Our target is a guanylate cyclase domain-containing protein from Streptomycetaceae: MAEQAGYHPCTCIALDVQAYGGNNDRRQSEIQHDLPRLLSRAALNSGLDRSRWHIQAKGDEQLAVAPMDGSEPRIVDDYIRHITSGLLGYNQDRVSSARMRIRAAVHHGPVEVADNGFAGRTVVTTSRLLNSGPLRGALTAAPAADLVLVLSDEVYRSTVGGGHTTLPTTAFRRVAVQEKEYEAAAWLWVPGHDAHQLDLDEPGHRTGAAEEPYRTAAGTTPHGRADRSETAPTDSQPVGAQGPHVNGRDVSVNTFNAPVDLRGGVVGFGGPRG

And here is our starting design, a 63-residue minibinder: MSDRFVTVTVSFELDGRQVTMSIRVRSESDDPEEREELAEAGFRLAYRVYYALVRAARRRARR

The two are predicted to dock like this:
Amino acid sequence: MAEQAGYHPCTCIALDVQAYGGNNDRRQSEIQHDLPRLLSRAALNSGLDRSRWHIQAKGDEQLAVAPMDGSEPRIVDDYIRHITSGLLGYNQDRVSSARMRIRAAVHHGPVEVADNGFAGRTVVTTSRLLNSGPLRGALTAAPAADLVLVLSDEVYRSTVGGGHTTLPTTAFRRVAVQEKEYEAAAWLWVPGHDAHQLDLDEPGHRTGAAEEPYRTAAGTTPHGRADRSETAPTDSQPVGAQGPHVNGRDVSVNTFNAPVDLRGGVVGFGGPRG
Amino acid sequence: MSDRFVTVTVSFELDGRQVTMSIRVRSESDDPEEREELAEAGFRLAYRVYYALVRAARRRARR
């Protein structure tokens, strides 16, 4: 039989320690020792269970793949705040050239876990965000900051923009990311600093790489029906209907065991009444 | 290989209980790009259901 493709919704957290001056082997060894301890304490203080995360470390970089279990808002909010606090304590007795300073990127999506690591578009996108010009530029433009964070538009909308964190939307600055094949809006936060005051050269925005003084009409509208009146079926089934919350600890909510054409619509029901 | 599936499985805590949801989408193609697109579609569906359940749980908690 051909293999089945098994995907798990995950939050990907990529971190990289900023290189400062001519790094040497001693400094690299210190970072490799101290960074995992700082991150583990931050996760513990945030109520996050890192034993459920799949972590790849390579030099000064780390990719963590966390299962989607409701913790993503806490990752974006509490975890980042505790990392920032840990960096402050770590750096307080160090000269500027010896500070540990971190770029972080958070994205989410389906991830296929393979024998030798992680595969798929979600992981690649997270790497593109981590290496993006706006994120690198933010750390340079804010020399007093120990951490700069970029969220994919997807993570931003599902956490900060959705009101699931304590973070105000005004703390985040929208930036344009163009990194190899990846082109999208993303959201920059610099804890303890005002990201909007940073002098960033944002490629691909109105002034950076290509201003488009004329946009093709894109001729046909993408959906062709933005102006048509549609009856919105706002009357939905009650959320509290009899269902999966009755089944104890390991409740299965919904399974599609029949062919489903996702292009024609979304079907989410699990059970009939019966 | 005519019967292939892209399966998106999510587990999360809701109202103090573990909930597992699986979405299986039949794929009639071996194309890796189609597989990624079906996985992303399944992910978006799973995420919508997840957030609807979280919203309902937040309403119950306010009572």
């Amino acid at each position: 039989m051909a293999e089945q493709a098994g995907y798990h919704p995950c939050t990907c957290i990529a971190l990289d320690v900023q290189a400062y001056g001519g790094n040497n082997d001693r400094r690299q060894s210190e970072i490799q020792h101290d960074l995992p301890r700082l991150l583990s304490r931050a996760a513990l203080n945030s109520g996050l269970d890192r034993s459920r995360w799949h972590i790849q470390a390579k030099g000064d970089e780390q990719l963590a793949v966390a299962p989607m279990d409701g913790s993503e808002p806490r990752i974006v909010d509490d975890y980042i705040r505790h990392i920032t606090s840990g960096l402050l304590g770590y750096n307080q007795d160090r000269v500027s050239s010896a500070r540990m300073r971190i770029r972080a990127a958070v994205h989410h999506g389906p991830v296929e876990v393979a024998d030798n690591g992680f595969a798929g578009r979600t992981v690649v996108t997270t790497s593109r965000l981590l290496n993006s010009g706006p994120l690198r530029g933010a750390l340079t433009a804010a020399p007093a900051a120990d951490l700069v964070l970029v969220l994919s538009d997807e993570v931003y909308r599902s956490t900060v923009g959705g009101g699931h964190t304590t973070l105000p939307t005004t703390a985040f600055r929208r930036v344009a990311v163009q990194e190899k094949e990846y082109e999208a809006a993303a959201w920059l936060w610099v804890p303890g600093h005002d990201a909007h005051q940073l002098d960033l050269d944002e490629p691909g925005h109105r002034t950076g790489a290509a201003e488009e003084p004329y946009r093709t009409a894109a001729g046909t509208t993408p959906h062709g029906r933005a102006d048509r009146s549609e009856t919105a079926p706002t009357d939905s089934q009650p959320v509290g209907a009899q269902g999966p919350h009755v089944n104890g600890r390991d409740v299965s909510v919904n399974t599609f065991n029949a062919p489903v054409d996702l292009r024609g619509g979304v079907v989410g029901f699990g059970g009939p009444r019966g | 290989m005519s019967d292939r599936f892209v399966t998106v499985t999510v587990s999360f805590e809701l109202d103090g209980r573990q909930v597992t949801m699986s979405i299986r989408v039949r794929s009639e193609s071996d194309d890796p790009e189609e597989r990624e697109e079906l996985a992303e579609a399944g992910f978006r569906l799973a995420y919508r259901v997840y957030y609807a359940l979280v919203r309902a749980a937040r309403r119950r908690a306010r009572r």

Let's begin at the site. The binder's first strand pairs, backbone to backbone, with target Ala5 and Tyr7. Its helix lays Phe43 against target Pro9, His108, Gly109 and Pro110, and Tyr47 against target Met68, His108 and Ser158. The target also offers charges, including Glu72 and Arg121. Every structure and binding change we discuss comes from a computational model, not a measurement.

## Trial 1: Position 12

The variant with lysine in place of Phe12 loses a great deal of predicted affinity. On the binder's first strand, the phenylalanine rests against target Asp69. You might expect lysine to welcome that acid, yet the variant cannot be placed reliably on the target. Perhaps the binder needs the hydrophobic ring to hold its shape. The starting design remains the current lead.

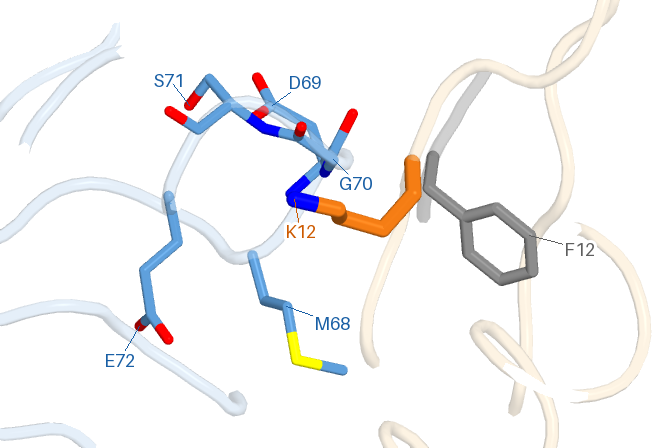
Lysine (orange) in place of Phe12 (gray) is laid onto the earlier pose, with target residues Met68 through Glu72 in blue. Each close-up shows one of several predicted models, with close polar atoms joined by dashes; a bond that most other predictions lack is treated as absent in the text.

## Trial 2: Positions 18 and 47

For the binder carrying histidine in place of Gln18 and glutamate in place of Tyr47, modelled association is disfavored relative to the current lead. Gln18, on the second strand, has no lasting target contact, whereas Tyr47 both packs and hydrogen-bonds, the bonds going to target Glu72 and His108. No dependable pose emerges. Putting an acid near Glu72 is the natural suspect, but this trial cannot separate the mutations. We keep neither.

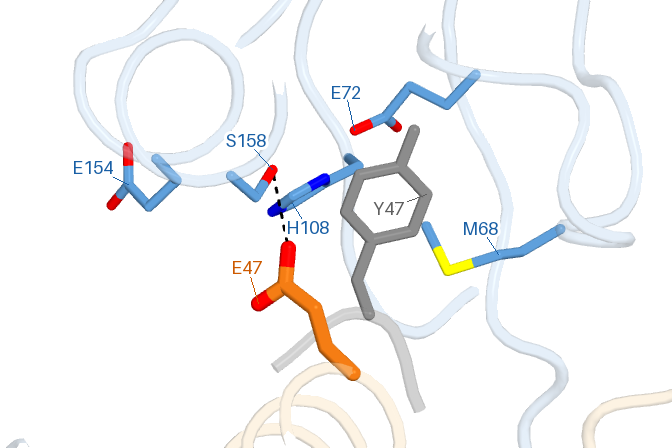
Glutamate in place of Tyr47 appears with target Met68, Glu72, His108 and Ser158.

## Trial 3: Position 21

Introduce glutamate in place of Met21 and what you get is a steep decline in predicted binding. This second-strand methionine has no regular partner on the target, and the variant's placement is uncertain, so contacts don't explain it. Possibly a charge here disturbs the binder's own core. Methionine stays.

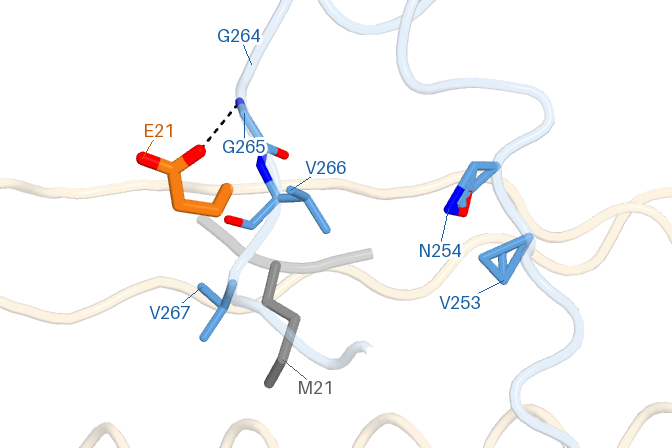
Glutamate in place of Met21 appears with target Val253, Asn254 and Gly264 through Val267.

## Trial 4: Position 41

The variant with isoleucine in place of Ala41 gains predicted affinity. Neither side chain at this helix position steadily touches the target. The pose shifts, and binder Thr7 actually loses its backbone hydrogen bond to target Ala5. A larger hydrophobic residue may brace the helix within the binder, though that is a guess. This becomes the current lead.

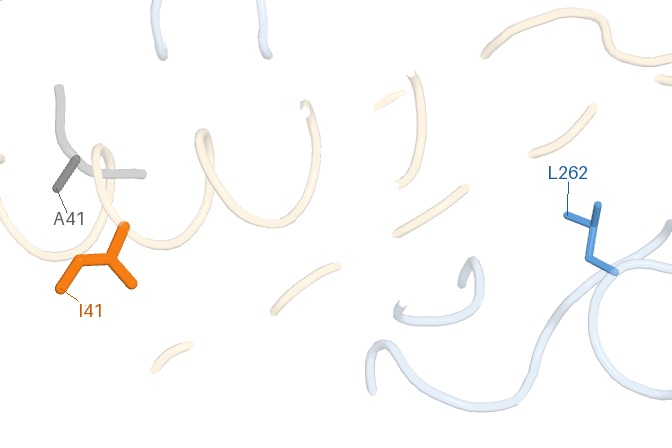
Isoleucine in place of Ala41 appears with target Leu262.

## Trial 5: Position 35

With glutamine in place of Arg35, computed association is less favorable than for the current lead. Either residue, sitting on the helix, only brushes target Ala5 and Tyr7. As the binder moves, its Thr7 regains the bond to Ala5 and its Thr9 meets target His8. Those additions don't explain a loss; perhaps the positive charge matters. We keep arginine.

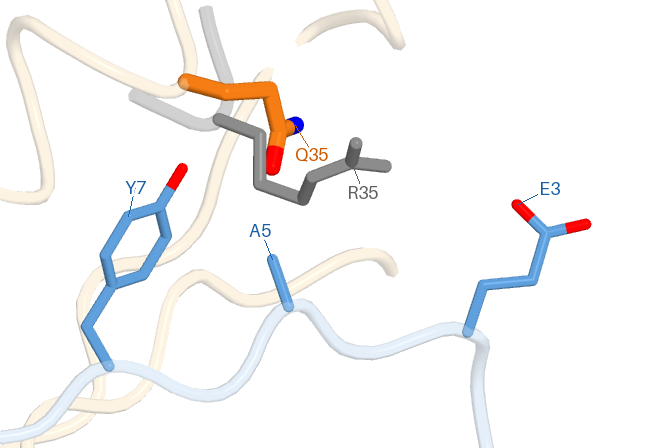
Glutamine in place of Arg35 appears with target Glu3, Ala5 and Tyr7.

## Trial 6: Positions 10, 20 and 49

Put glycine in place of Val10, valine in place of Thr20 and threonine in place of Val49, and you get an improvement in predicted binding. On the first strand, Val10 lies against target Pro9 and Met68, while glycine merely grazes Pro9. Position 20, on the second strand, gives up a faint contact with target Asn257, and helix position 49 has no steady partner either way.

The benefit may come from the binder resettling: its Thr7 bonds to target Ala5 again, and its Val8 and Glu36 engage target Tyr7. We cannot credit any single mutation, and all three go forward.

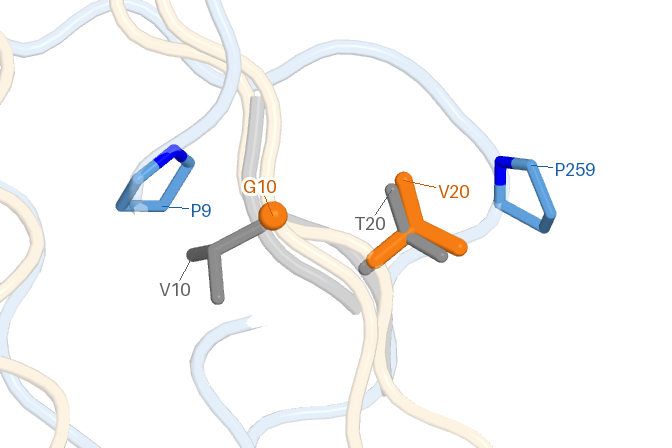
Valine in place of Thr20 and glycine in place of Val10 appear with target Pro9 and Pro259, the old binder laid onto the new pose.

## Trial 7: Position 5

The variant with alanine in place of Phe5 roughly keeps its predicted affinity. This first-strand ring only skims target Glu3, Gln4 and Ala5, so losing those touches presumably costs little. Binder Glu37 also loses its salt bridge to target Arg121, with no clear net penalty. The current lead stands.

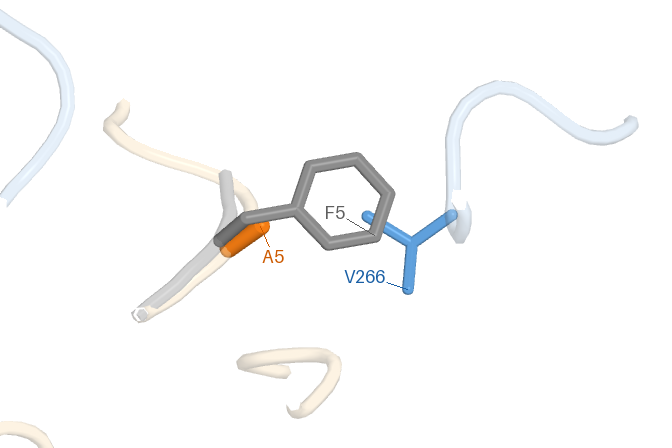
Alanine in place of Phe5 appears with target Val266, the old binder laid onto the new pose.

## Trial 8: Positions 23, 24 and 56

For the binder carrying valine in place of Ile23, tryptophan in place of Arg24 and leucine in place of Ala56, modelled association is disfavored. In the current lead, none of these second-strand or helix positions holds a target contact. Among the replacements, only tryptophan finds partners, target Gln4 and Asn257. The binder's N-terminal stretch picks up bonds to target Glu3, but its Val8 comes off target Tyr7. That packing may matter more than the additions. We drop all three.

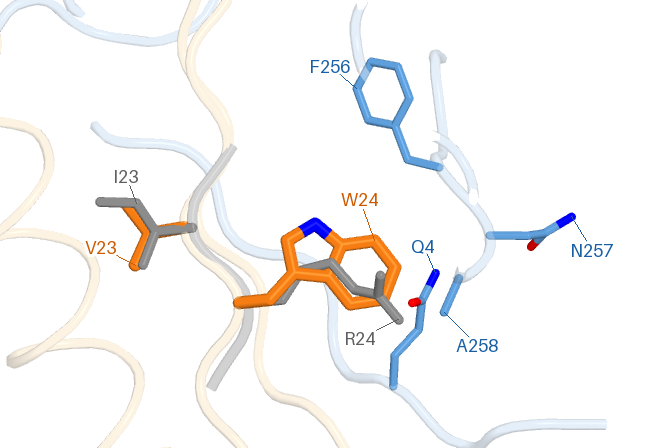
Tryptophan in place of Arg24 and valine in place of Ile23 appear with target Gln4, Phe256 and Asn257, the old binder laid onto the new pose.

## Trial 9: Positions 23, 24 and 28

Introduce asparagine in place of Ile23, leucine in place of Arg24 and arginine in place of Glu28, and predicted binding falls sharply. These positions start without steady partners. Now Asn23 meets target Asn254, Leu24 bonds through its backbone to target Ser252, and loop residue Arg28 grazes target Arg249. Binder Glu37 loses its bridge to Arg121, but that was tolerated in trial 7. Perhaps a polar residue at 23 unsettles the fold. None goes forward.

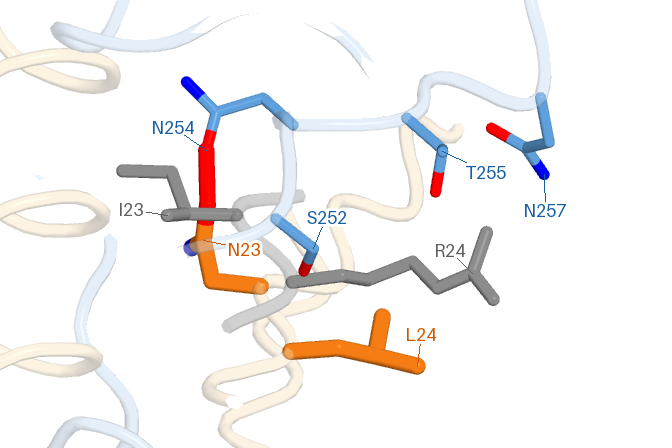
Leucine in place of Arg24 and asparagine in place of Ile23 appear with target Ser252, Asn254, Thr255 and Asn257.

## Trial 10: Positions 15 and 37

The variant with glutamate in place of Asp15 and asparagine in place of Glu37 gains computed affinity. Loop position 15 has no stable target contact before or after. On the helix, position 37 trades its salt bridge with target Arg121 for a hydrogen bond, and binder Thr7 lets go of target Ala5. With binder Glu33, Glu36 and Glu40 nearby, a neutral amide may ease charge crowding, although neither mutation is tested alone. Both join the current lead.

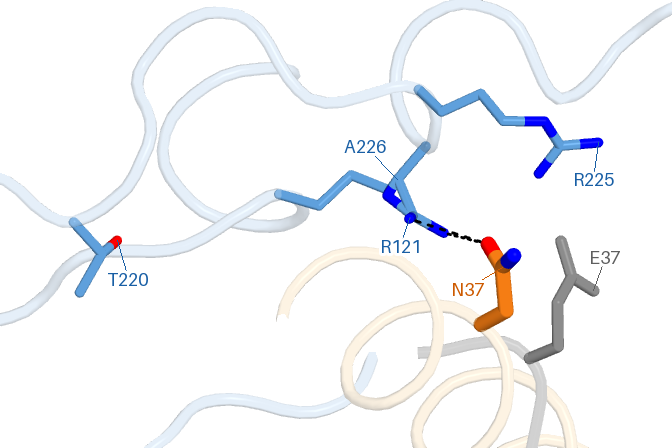
Asparagine in place of Glu37 appears with target Arg121, Thr220, Arg225 and Ala226.

## Trial 11: Position 47

For the binder carrying only glutamate in place of Tyr47, predicted association is disfavored relative to the current lead. The hydrogen bond to target Ser158 survives, but the packing against Met68 and His108 goes, and a hydrogen bond to Glu72 becomes a meeting of like charges. Other contacts rearrange too. Lost packing and repulsion are the likely causes, supporting our suspicion from trial 2. Tyrosine stays.

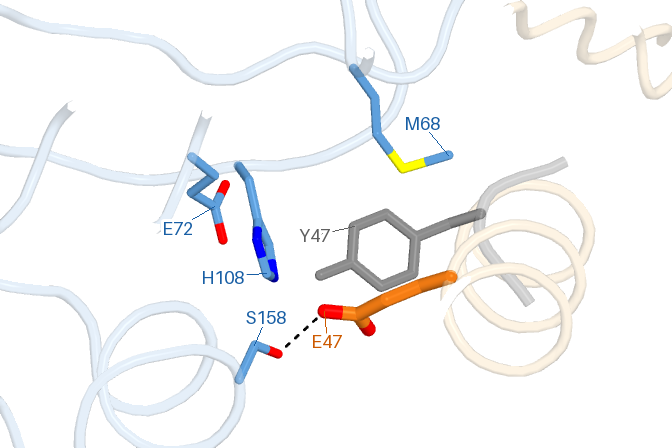
Glutamate in place of Tyr47 is shown among target Met68, Glu72, His108 and Ser158.

## Trial 12: Position 18

Introduce histidine in place of Gln18 by itself and you get essentially no shift in expected binding. Neither residue holds on to the target, which again points to position 47 as the trouble in trial 2. We keep glutamine.

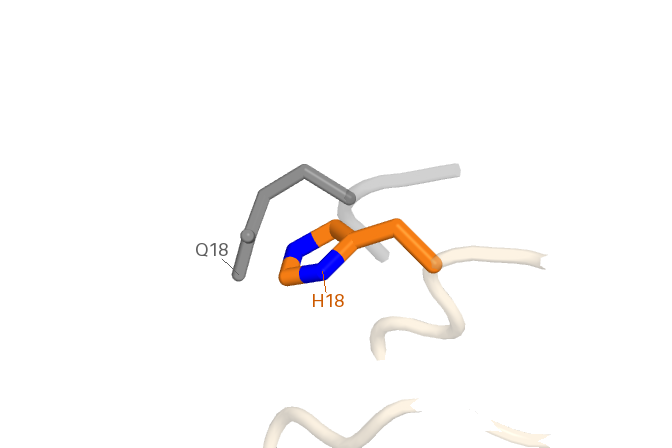
Histidine in place of Gln18 is shown, with no target residue near enough to draw.

## Trial 13: Position 3

The variant with glutamate in place of Asp3 keeps about the same predicted affinity. This loop position retains its charge and still lacks a steady partner. In the shifted pose, binder Glu33 loses its salt bridge to target Arg121, apparently at little cost. The current lead is unchanged.

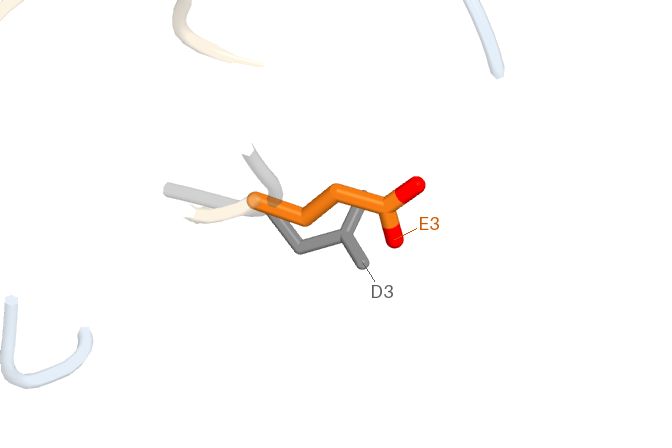
Glutamate in place of Asp3 is shown, with no target residue within drawing range.

## Trial 14: Position 24

With serine in place of Arg24, modelled association is on par with the current lead. Arginine now brushes target Val251 and Ser252, and serine brushes Asn254 instead. One marginal contact seems as good as another here, and arginine stays.

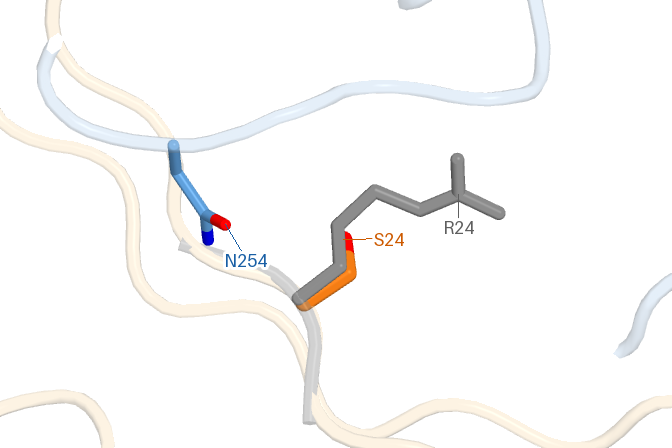
Serine in place of Arg24 appears with target Asn254, the old binder laid onto the new pose.

## Trial 15: Position 4

Put tyrosine in place of Arg4 and you get little change in predicted binding. This loop position exchanges a light touch on target Gln4 for packing against Glu3. Binder Phe12 meets target Asp69, while binder Arg35 loses a salt bridge to target Glu112. Gains and losses may cancel, and the mutation is not kept.

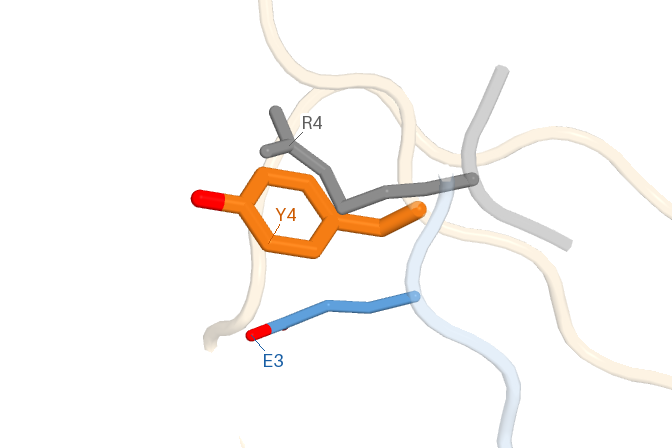
Tyrosine in place of Arg4 appears with target Glu3, the old binder laid onto the new pose.

## What this target wants

The best design overall is the one from trial 10: MSDRFVTVTGSFELEGRQVVMSIRVRSESDDPEERENLAEIGFRLAYRTYYALVRAARRRARR

It carries Gly10, Glu15, Val20, Asn37, Ile41 and Thr49. Its interface is modelled with confidence, and its predicted binding is far better than the starting design's.

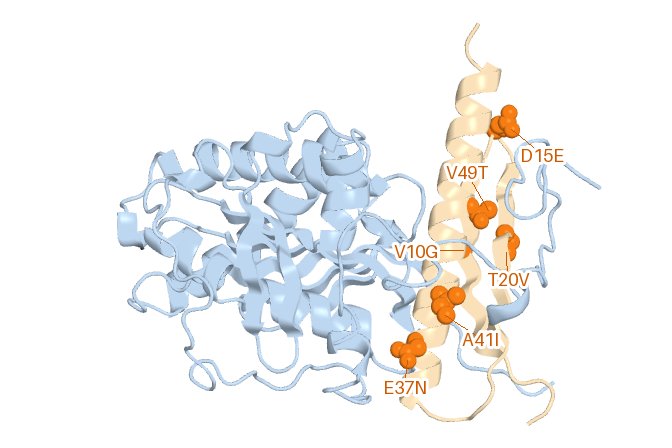
The whole final complex shows the target in pale blue, the binder in pale orange, and side chains changed from the start as orange spheres.

So what do the predictions favor? First, a strand whose backbone pairs with target Tyr7 at binder positions 7 and 9, with hydrophobic Val6 and Val8 covering that tyrosine and target Pro9. Second, a helix with aromatic side chains: Phe43 against target Pro9 and His108 through Pro110, Tyr50 along target Met68 through Gly70, and Tyr47, whose ring packs while it hydrogen-bonds to target Glu72 and Ser158. Of these, only Tyr47 is tested by mutation. Third, polar partners around them: positive Arg35 for target Glu112, and Glu33 and neutral Asn37 for target Arg121, though individual salt bridges appear dispensable.

The predictions tolerate the single mutations tried at binder positions 3, 4, 5, 18 and 24, and prefer isoleucine to alanine at 41. They argue against an acid at 47, glutamine at 35, and the charges tried at hydrophobic positions 12 and 21. Nor do they reliably reward extra contacts at the fringe, so protect the central strand and helix first.